# A nanobody against an Mrr domain protein

The target is a bacterial protein containing a type IV Mrr restriction endonuclease domain.

Target sequence: MRIPMLTENDVIKFVCKQLEKEGFEISQQLNTSQVGIDIIAQSKSGSQCYVEAKGATSSKFWSSRFEKGFSKSQVKTHIGVALVAAFKVKDTYPEHESIIAIPNNDSHRQMVQSMRGPIKASGIKVWLISNDGRVDKFI

Starting nanobody: QVQLVESGGGLVQAGGSLRLSCAASGSTSPFFLMGWYRQAPGKQRELVAAISISEDTYYADSVKGRFTLSRDNAKNTVYLQMNSLKPEDTAVYYCNVYSTEQYWGQGTQVTVSS

Here is the predicted structure of the unmutated complex.
């Protein structure tokens, strides 16, 4: 039996739970059918987090029938789209947090790791999300 | 330690309804996946329905339109509403949850008489 993989909506749900645990209030949480920034949250001090999330699979179910994760090419495309969104956030809201949230697996981790220096220099954060909801603030 | 407590099984006539519940204890986080499997005598255990943390659902073709799965993350509990029950639904129903490991309930018997 293959290990289930997070969809984008699963990543969004876990990120929102982590932000609430850190004292943020969620002001926006979009699903995959909505246009806009996936998550917007505010701290008590008034700083804001803007999060773009990506999943490991488009499969919505535990069933082995929908078991295949994204290819390396798809992961590259998804992270590229997330970076465009994250850069636009930094251009529009330079004093607020711009975060990319992605599954904690080899393909996603390796892709962002290959660009770690430029991503960090841009002020963009990268969070890795595990199946138990644990968040690793990777960059 | 994660422990699963199932309830709601029993004997019902064809066309009737039952509601299964499974409460998980011993975890501080909601589970990524929660769901129900079933096993009839002489058959392999099969997935009946599953629901993710984002509340995406899966149903086996044999139960679509008759069974409804939901979860309450505050209570770490998953529910299976079974309507229009058929004798073919007779089985032991097992709660299953997953995060980094799988956990199984002890099973609850559902018997549908004609």

Residues are numbered sequentially along each chain, not by an antibody scheme. All structures and binding outcomes here are computed predictions, not laboratory measurements.

The site combined the target's N-terminal loop, the helix carrying D10, K13, F14 and K17, and loops around F61 and D132. The nanobody's CDR1 laid F32 across target P4, M5, L6, D10 and N131. CDR2 faced the helix, while CDR3 reached target M1, P4 and D132. Each trial was compared with the incumbent, the best design up to that point.

## 1. S54→Y

The CDR2 substitution S54→Y brought a large predicted loss. Serine had sat against target N9 and hydrogen-bonded to D10, whereas the variant could not be placed reliably. An aromatic ring was probably too bulky so near the helix.

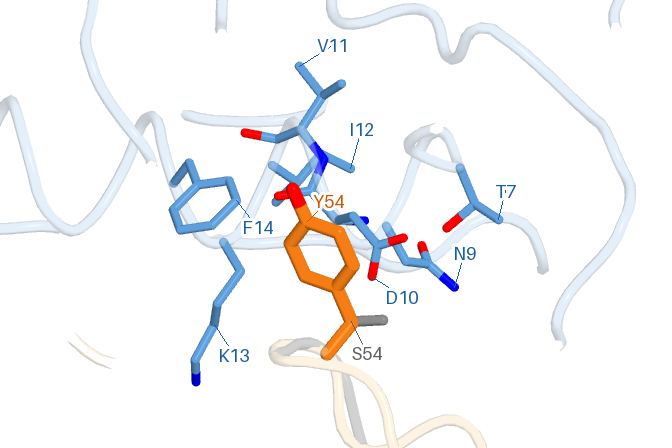
S54→Y laid onto the earlier pose by target N9 and D10, with the old side chain gray, the new orange and target residues blue. The close-ups each come from a single predicted structure, whose polar contacts are dashed; only those that persist from model to model count as bonds in the text.

## 2. S99→G

With S99→G in CDR3, the design scored below the incumbent. Serine had touched target D132, and without it the binding mode became uncertain. Glycine may have loosened the loop as well as removing that contact.

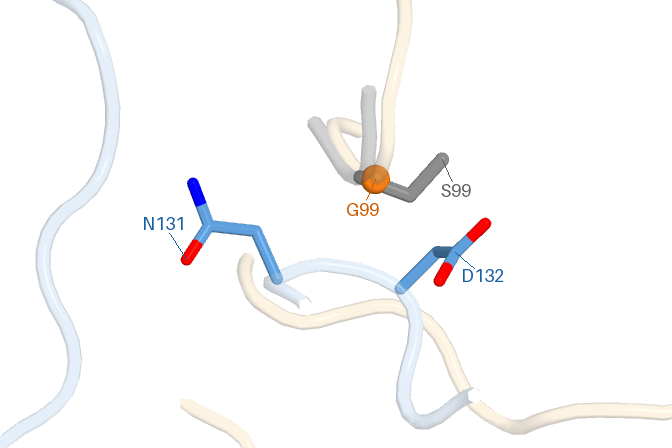
S99→G beside target N131 and D132.

## 3. T100→S

T100→S, also in CDR3, gave a predicted gain and was carried forward. Both residues lay against target D132, so the contacts did not explain the benefit of dropping a methyl group while keeping the hydroxyl.

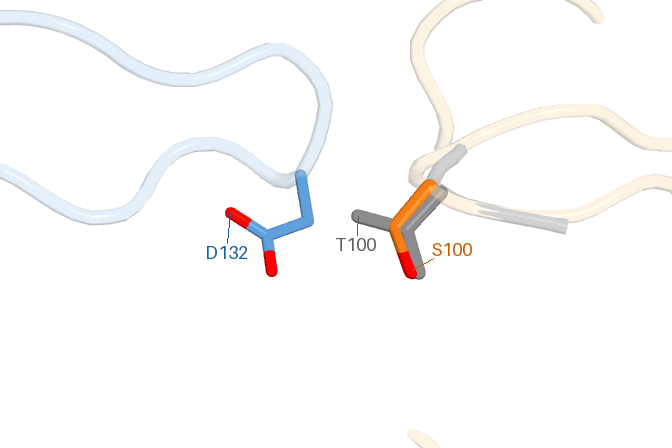
T100→S beside target D132.

## 4. T57→S

T57→S in CDR2 scored level with the incumbent and was not kept. Threonine had only grazed target W62, and serine made no lasting contact, which suggests a peripheral position. Binder F32 picked up target F14 without evident benefit.

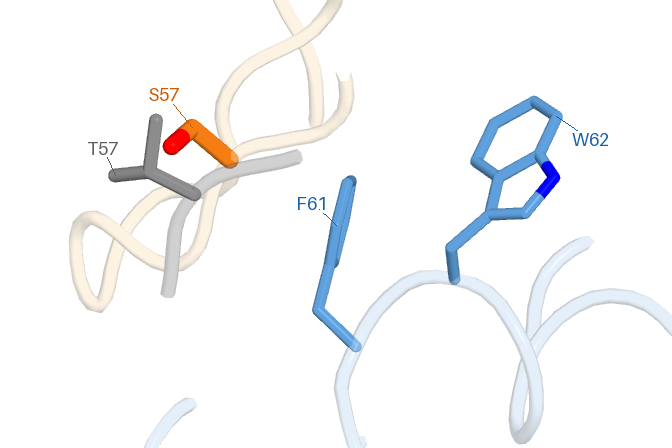
T57→S near target F61 and W62.

## 5. F32→Y and L33→H

Together, F32→Y and L33→H in CDR1 scored far below the incumbent. F32 had covered the target's N-terminal loop and L33 had met P4 and F61, but the variant had no dependable pose. Adding polar groups to this largely hydrophobic contact may have been costly, though either substitution could have been responsible.

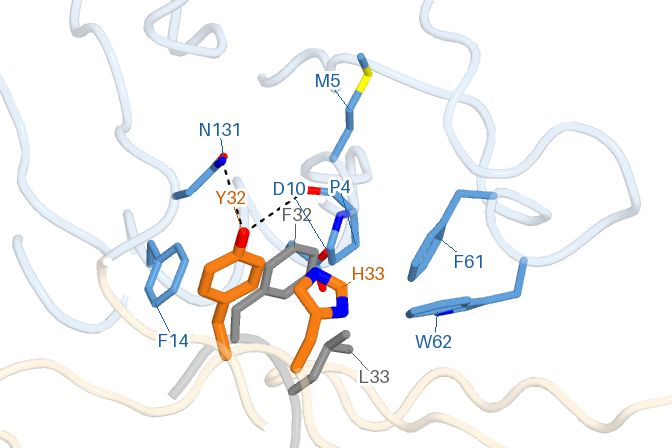
F32→Y and L33→H amid target P4, M5, D10 and F61.

## 6. L33→F and S52→T

A predicted loss followed L33→F in CDR1 with S52→T in CDR2. Phenylalanine kept target F61 and added W62 but gave up P4, while position 52 shifted from F61 to W62. Binder A50 also lost target F61. The larger side chains seemed to rearrange the interface without improving its fit.

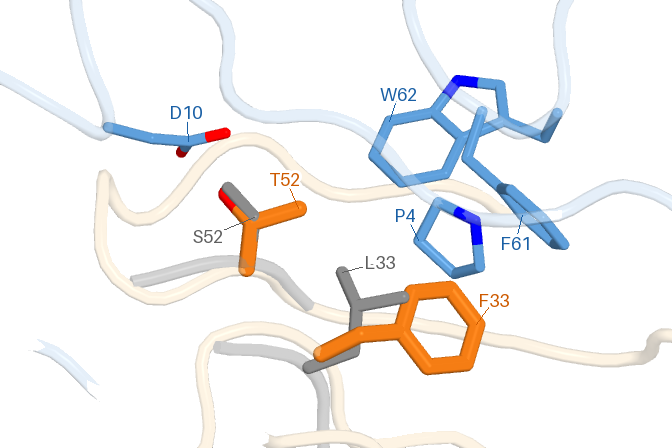
L33→F and S52→T near target P4, F61 and W62.

## 7. S54→R

S54→R fell far below the incumbent in predicted binding. Arginine might in principle pair with target D10, but serine's hydrogen bond to that residue gave way to an unresolved binding mode. As with tyrosine, size was the likely obstacle.

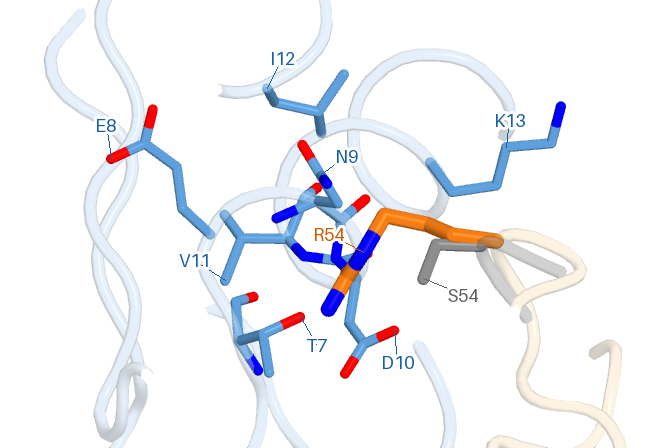
S54→R laid onto the earlier pose near target N9, D10 and K13.

## 8. D56→W

D56→W in CDR2 left predicted binding essentially unchanged, and the incumbent stayed. Tryptophan gave up aspartate's salt bridge to target K60, still touched K60 and W62, and reached R65. Binder L47 and A50 gained target W62, while L33 and A50 lost F61. The broader surface may have offset the lost charge pair.

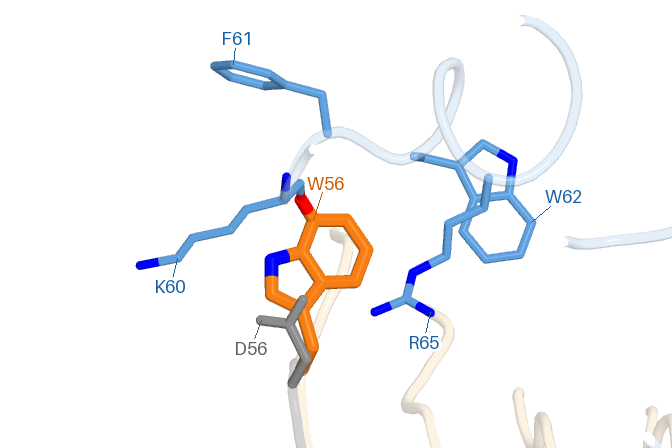
D56→W among target K60, W62 and R65.

## 9. I53→Y

The CDR2 substitution I53→Y produced a large predicted loss. Isoleucine had nestled against target D10, K13 and F14, whereas tyrosine yielded no trustworthy complex. This face of the helix apparently suited a compact aliphatic group better than a long, hydroxyl-tipped ring.

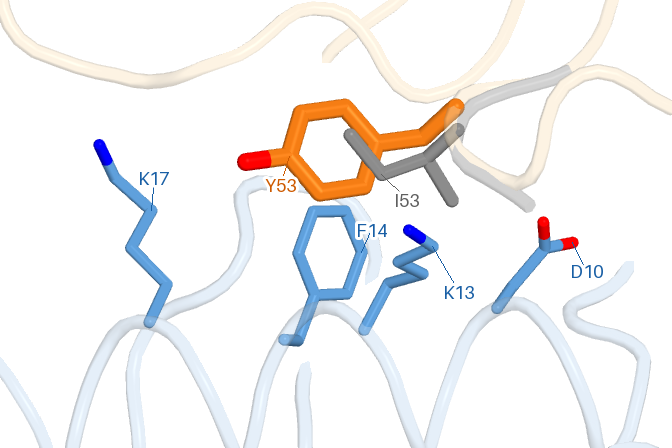
I53→Y against target D10, K13, F14 and K17.

## 10. S52→D

S52→D scored far below the incumbent. Serine had rested against target F61, and the aspartate variant could not be positioned with confidence. Repulsion is a plausible cause, since this position lay close enough to the acidic target D10 to hydrogen-bond to it in the starting design.

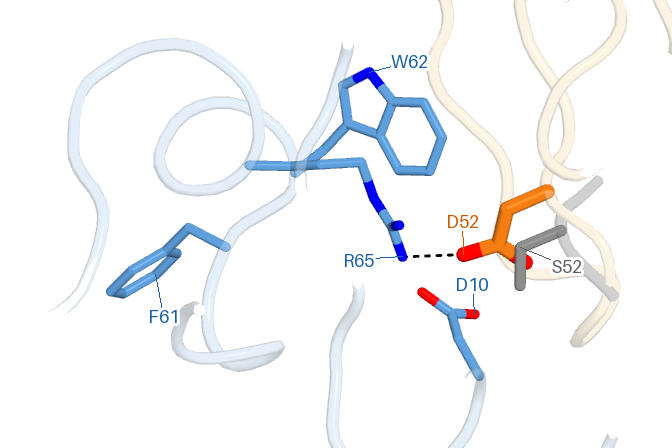
S52→D near target D10, F61, W62 and R65.

## 11. I53→V and Y98→W

Combining I53→V with Y98→W in CDR3 gave a predicted gain, and both entered the incumbent. Valine preserved isoleucine's contacts with target D10, K13 and F14. Where tyrosine had met only target P4, tryptophan also covered M1 and I3, while binder L33 and A50 gained target W62. Wider hydrophobic coverage of the N-terminus was a likely contributor, but neither substitution was tested alone.

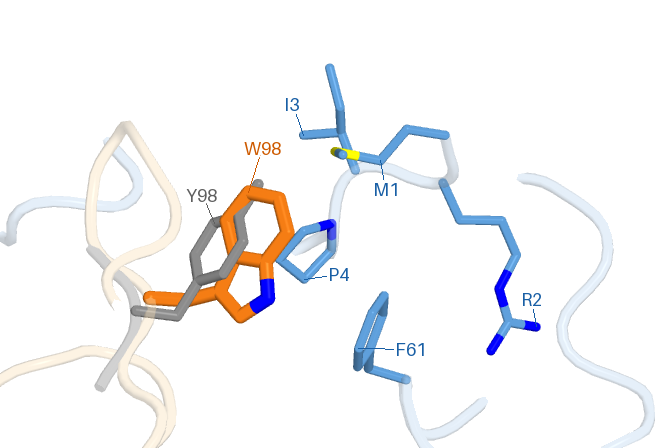
Y98→W beside target M1, I3 and P4.

## 12. L33→K and W98→M

L33→K with W98→M incurred a large predicted loss. Leucine had touched target P4, F61 and W62, and tryptophan had spanned M1, I3 and P4; their replacements left the pose undetermined. Placing a charge among nonpolar residues, removing the broad ring, or both could account for this.

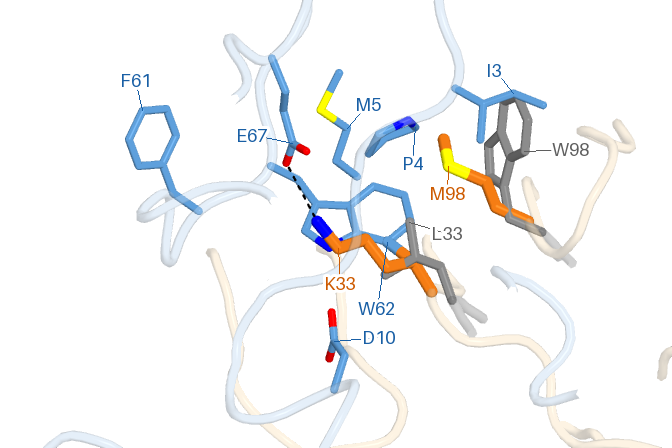
W98→M and L33→K near target I3, P4, F61 and W62.

## 13. S52→K

The S52→K variant scored below the incumbent. Lysine traded serine's hydrogen bond to target D10 for a simple contact there, touched W62, hydrogen-bonded to the M5 backbone and formed a salt bridge with E67. Meanwhile binder D56 lost its salt bridge to target K60, and L33 lost F61. The new bonds may not have repaid the cost of accommodating a long, charged side chain.

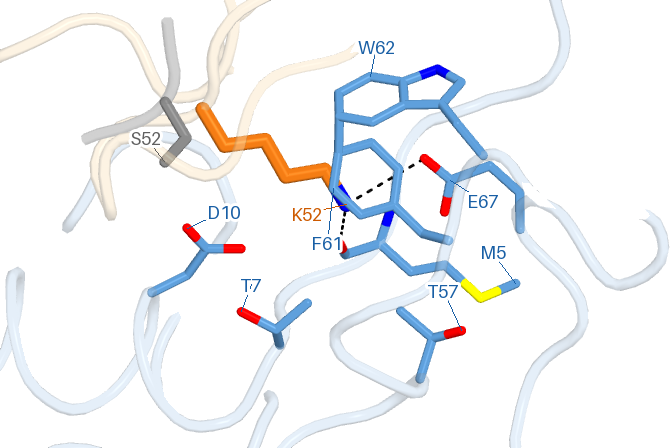
S52→K among target M5, D10, W62 and E67.

## 14. L33→Y and A50→F

Pairing L33→Y with A50→F in CDR2 led to a large predicted loss. Tyrosine retained leucine's contacts with target P4, F61 and W62, and phenylalanine added F61 to alanine's contact with W62. Only binder D56 lost a contact, with target W62, which hardly explained the drop. The new rings may have crowded the same space.

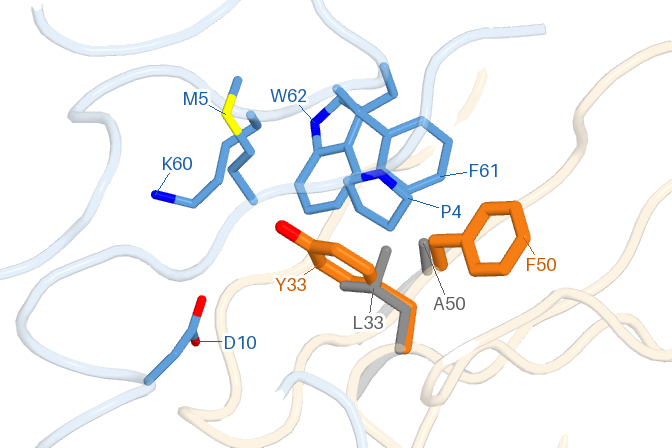
L33→Y and A50→F near target P4, F61 and W62.

## 15. D56→L

D56→L registered a predicted loss. Leucine touched target S59 and W62 but gave up K60 and its salt bridge. Tryptophan had shed the same charge pair without penalty, so leucine perhaps offered too little surface in compensation.

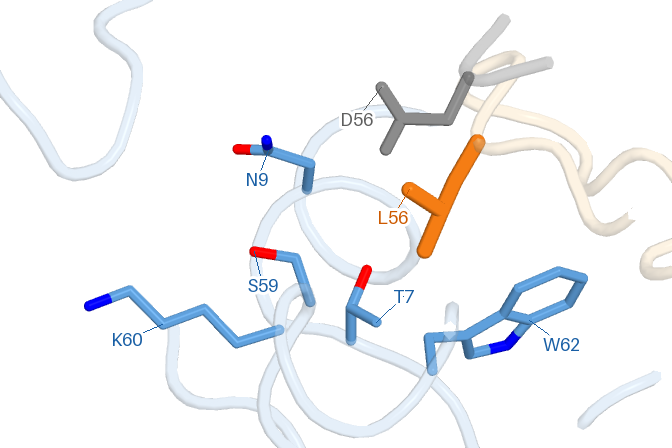
D56→L near target S59, K60 and W62.

## 16. T28→S and S54→G

With T28→S in CDR1 and S54→G, the design scored far above the incumbent, and both were kept. Position 28 had no lasting target contact before or after. Glycine lost serine's contact with target N9 and hydrogen-bonded to D10 through its backbone. Binder L33 exchanged target F61 for R65 and F66, while D56 swapped its K60 salt bridge for a hydrogen bond to T7. Glycine plausibly let CDR2 settle more closely on the helix, although its effect was not isolated.

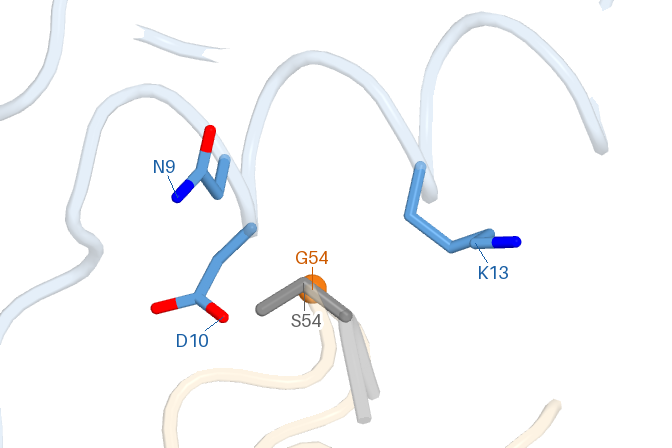
S54→G beside target N9, D10 and K13.

## 17. G54→I and Y58→N

G54→I with Y58→N, both in CDR2, resulted in a large predicted loss. Glycine had bonded to target D10 and tyrosine had leaned on W62, but the variant had no credible placement. Bulk at 54 again seemed a likely problem, though losing the ring at 58 may also have mattered.

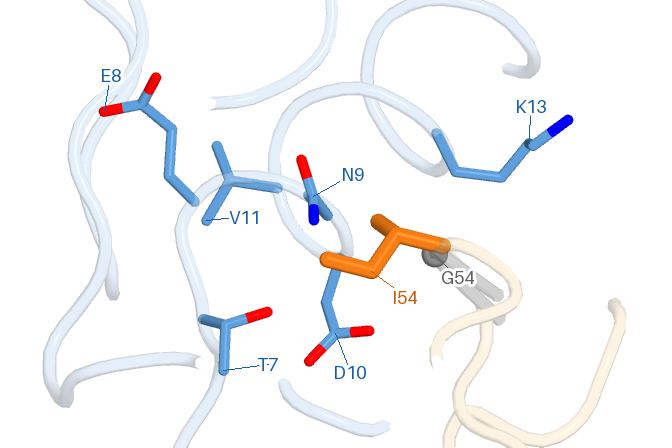
G54→I laid onto the earlier pose near target N9, D10 and K13.

## What the predictions favor

The best design came from trial 16. It carried T28→S, I53→V, S54→G, Y98→W and T100→S, and scored far above the start with a confidently modelled interface.

Final nanobody: QVQLVESGGGLVQAGGSLRLSCAASGSSSPFFLMGWYRQAPGKQRELVAAISVGEDTYYADSVKGRFTLSRDNAKNTVYLQMNSLKPEDTAVYYCNVWSSEQYWGQGTQVTVSS

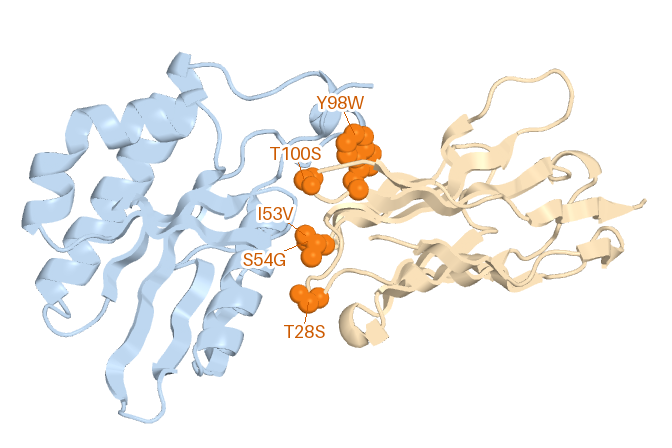
The final complex, with the target pale blue, the binder pale orange and side chains that differ from the start as orange spheres.

The predictions favor hydrophobic cover for the target's N-terminal loop, supplied by binder F32, L33 and W98. L33 and W98 also reached target F66, while binder A50 and Y58 flanked target W62. Every replacement of L33, whether aromatic or polar, accompanied a predicted loss, though always alongside another substitution.

Against the target's D10 helix, the models favor small residues: serine at binder position 52 and glycine at 54, both hydrogen-bonding to D10, with a compact aliphatic side chain at 53. Binder D56 finally paired with target R65 and hydrogen-bonded to T7 and N9, despite the like charge of D10 nearby. Serines at binder positions 99 and 100 were preferred near target D132.

The changes to avoid, on these predictions, are bulk at binder positions 53 and 54, either charge at 52, leucine at 56, glycine at 99, and rings at both 33 and 50.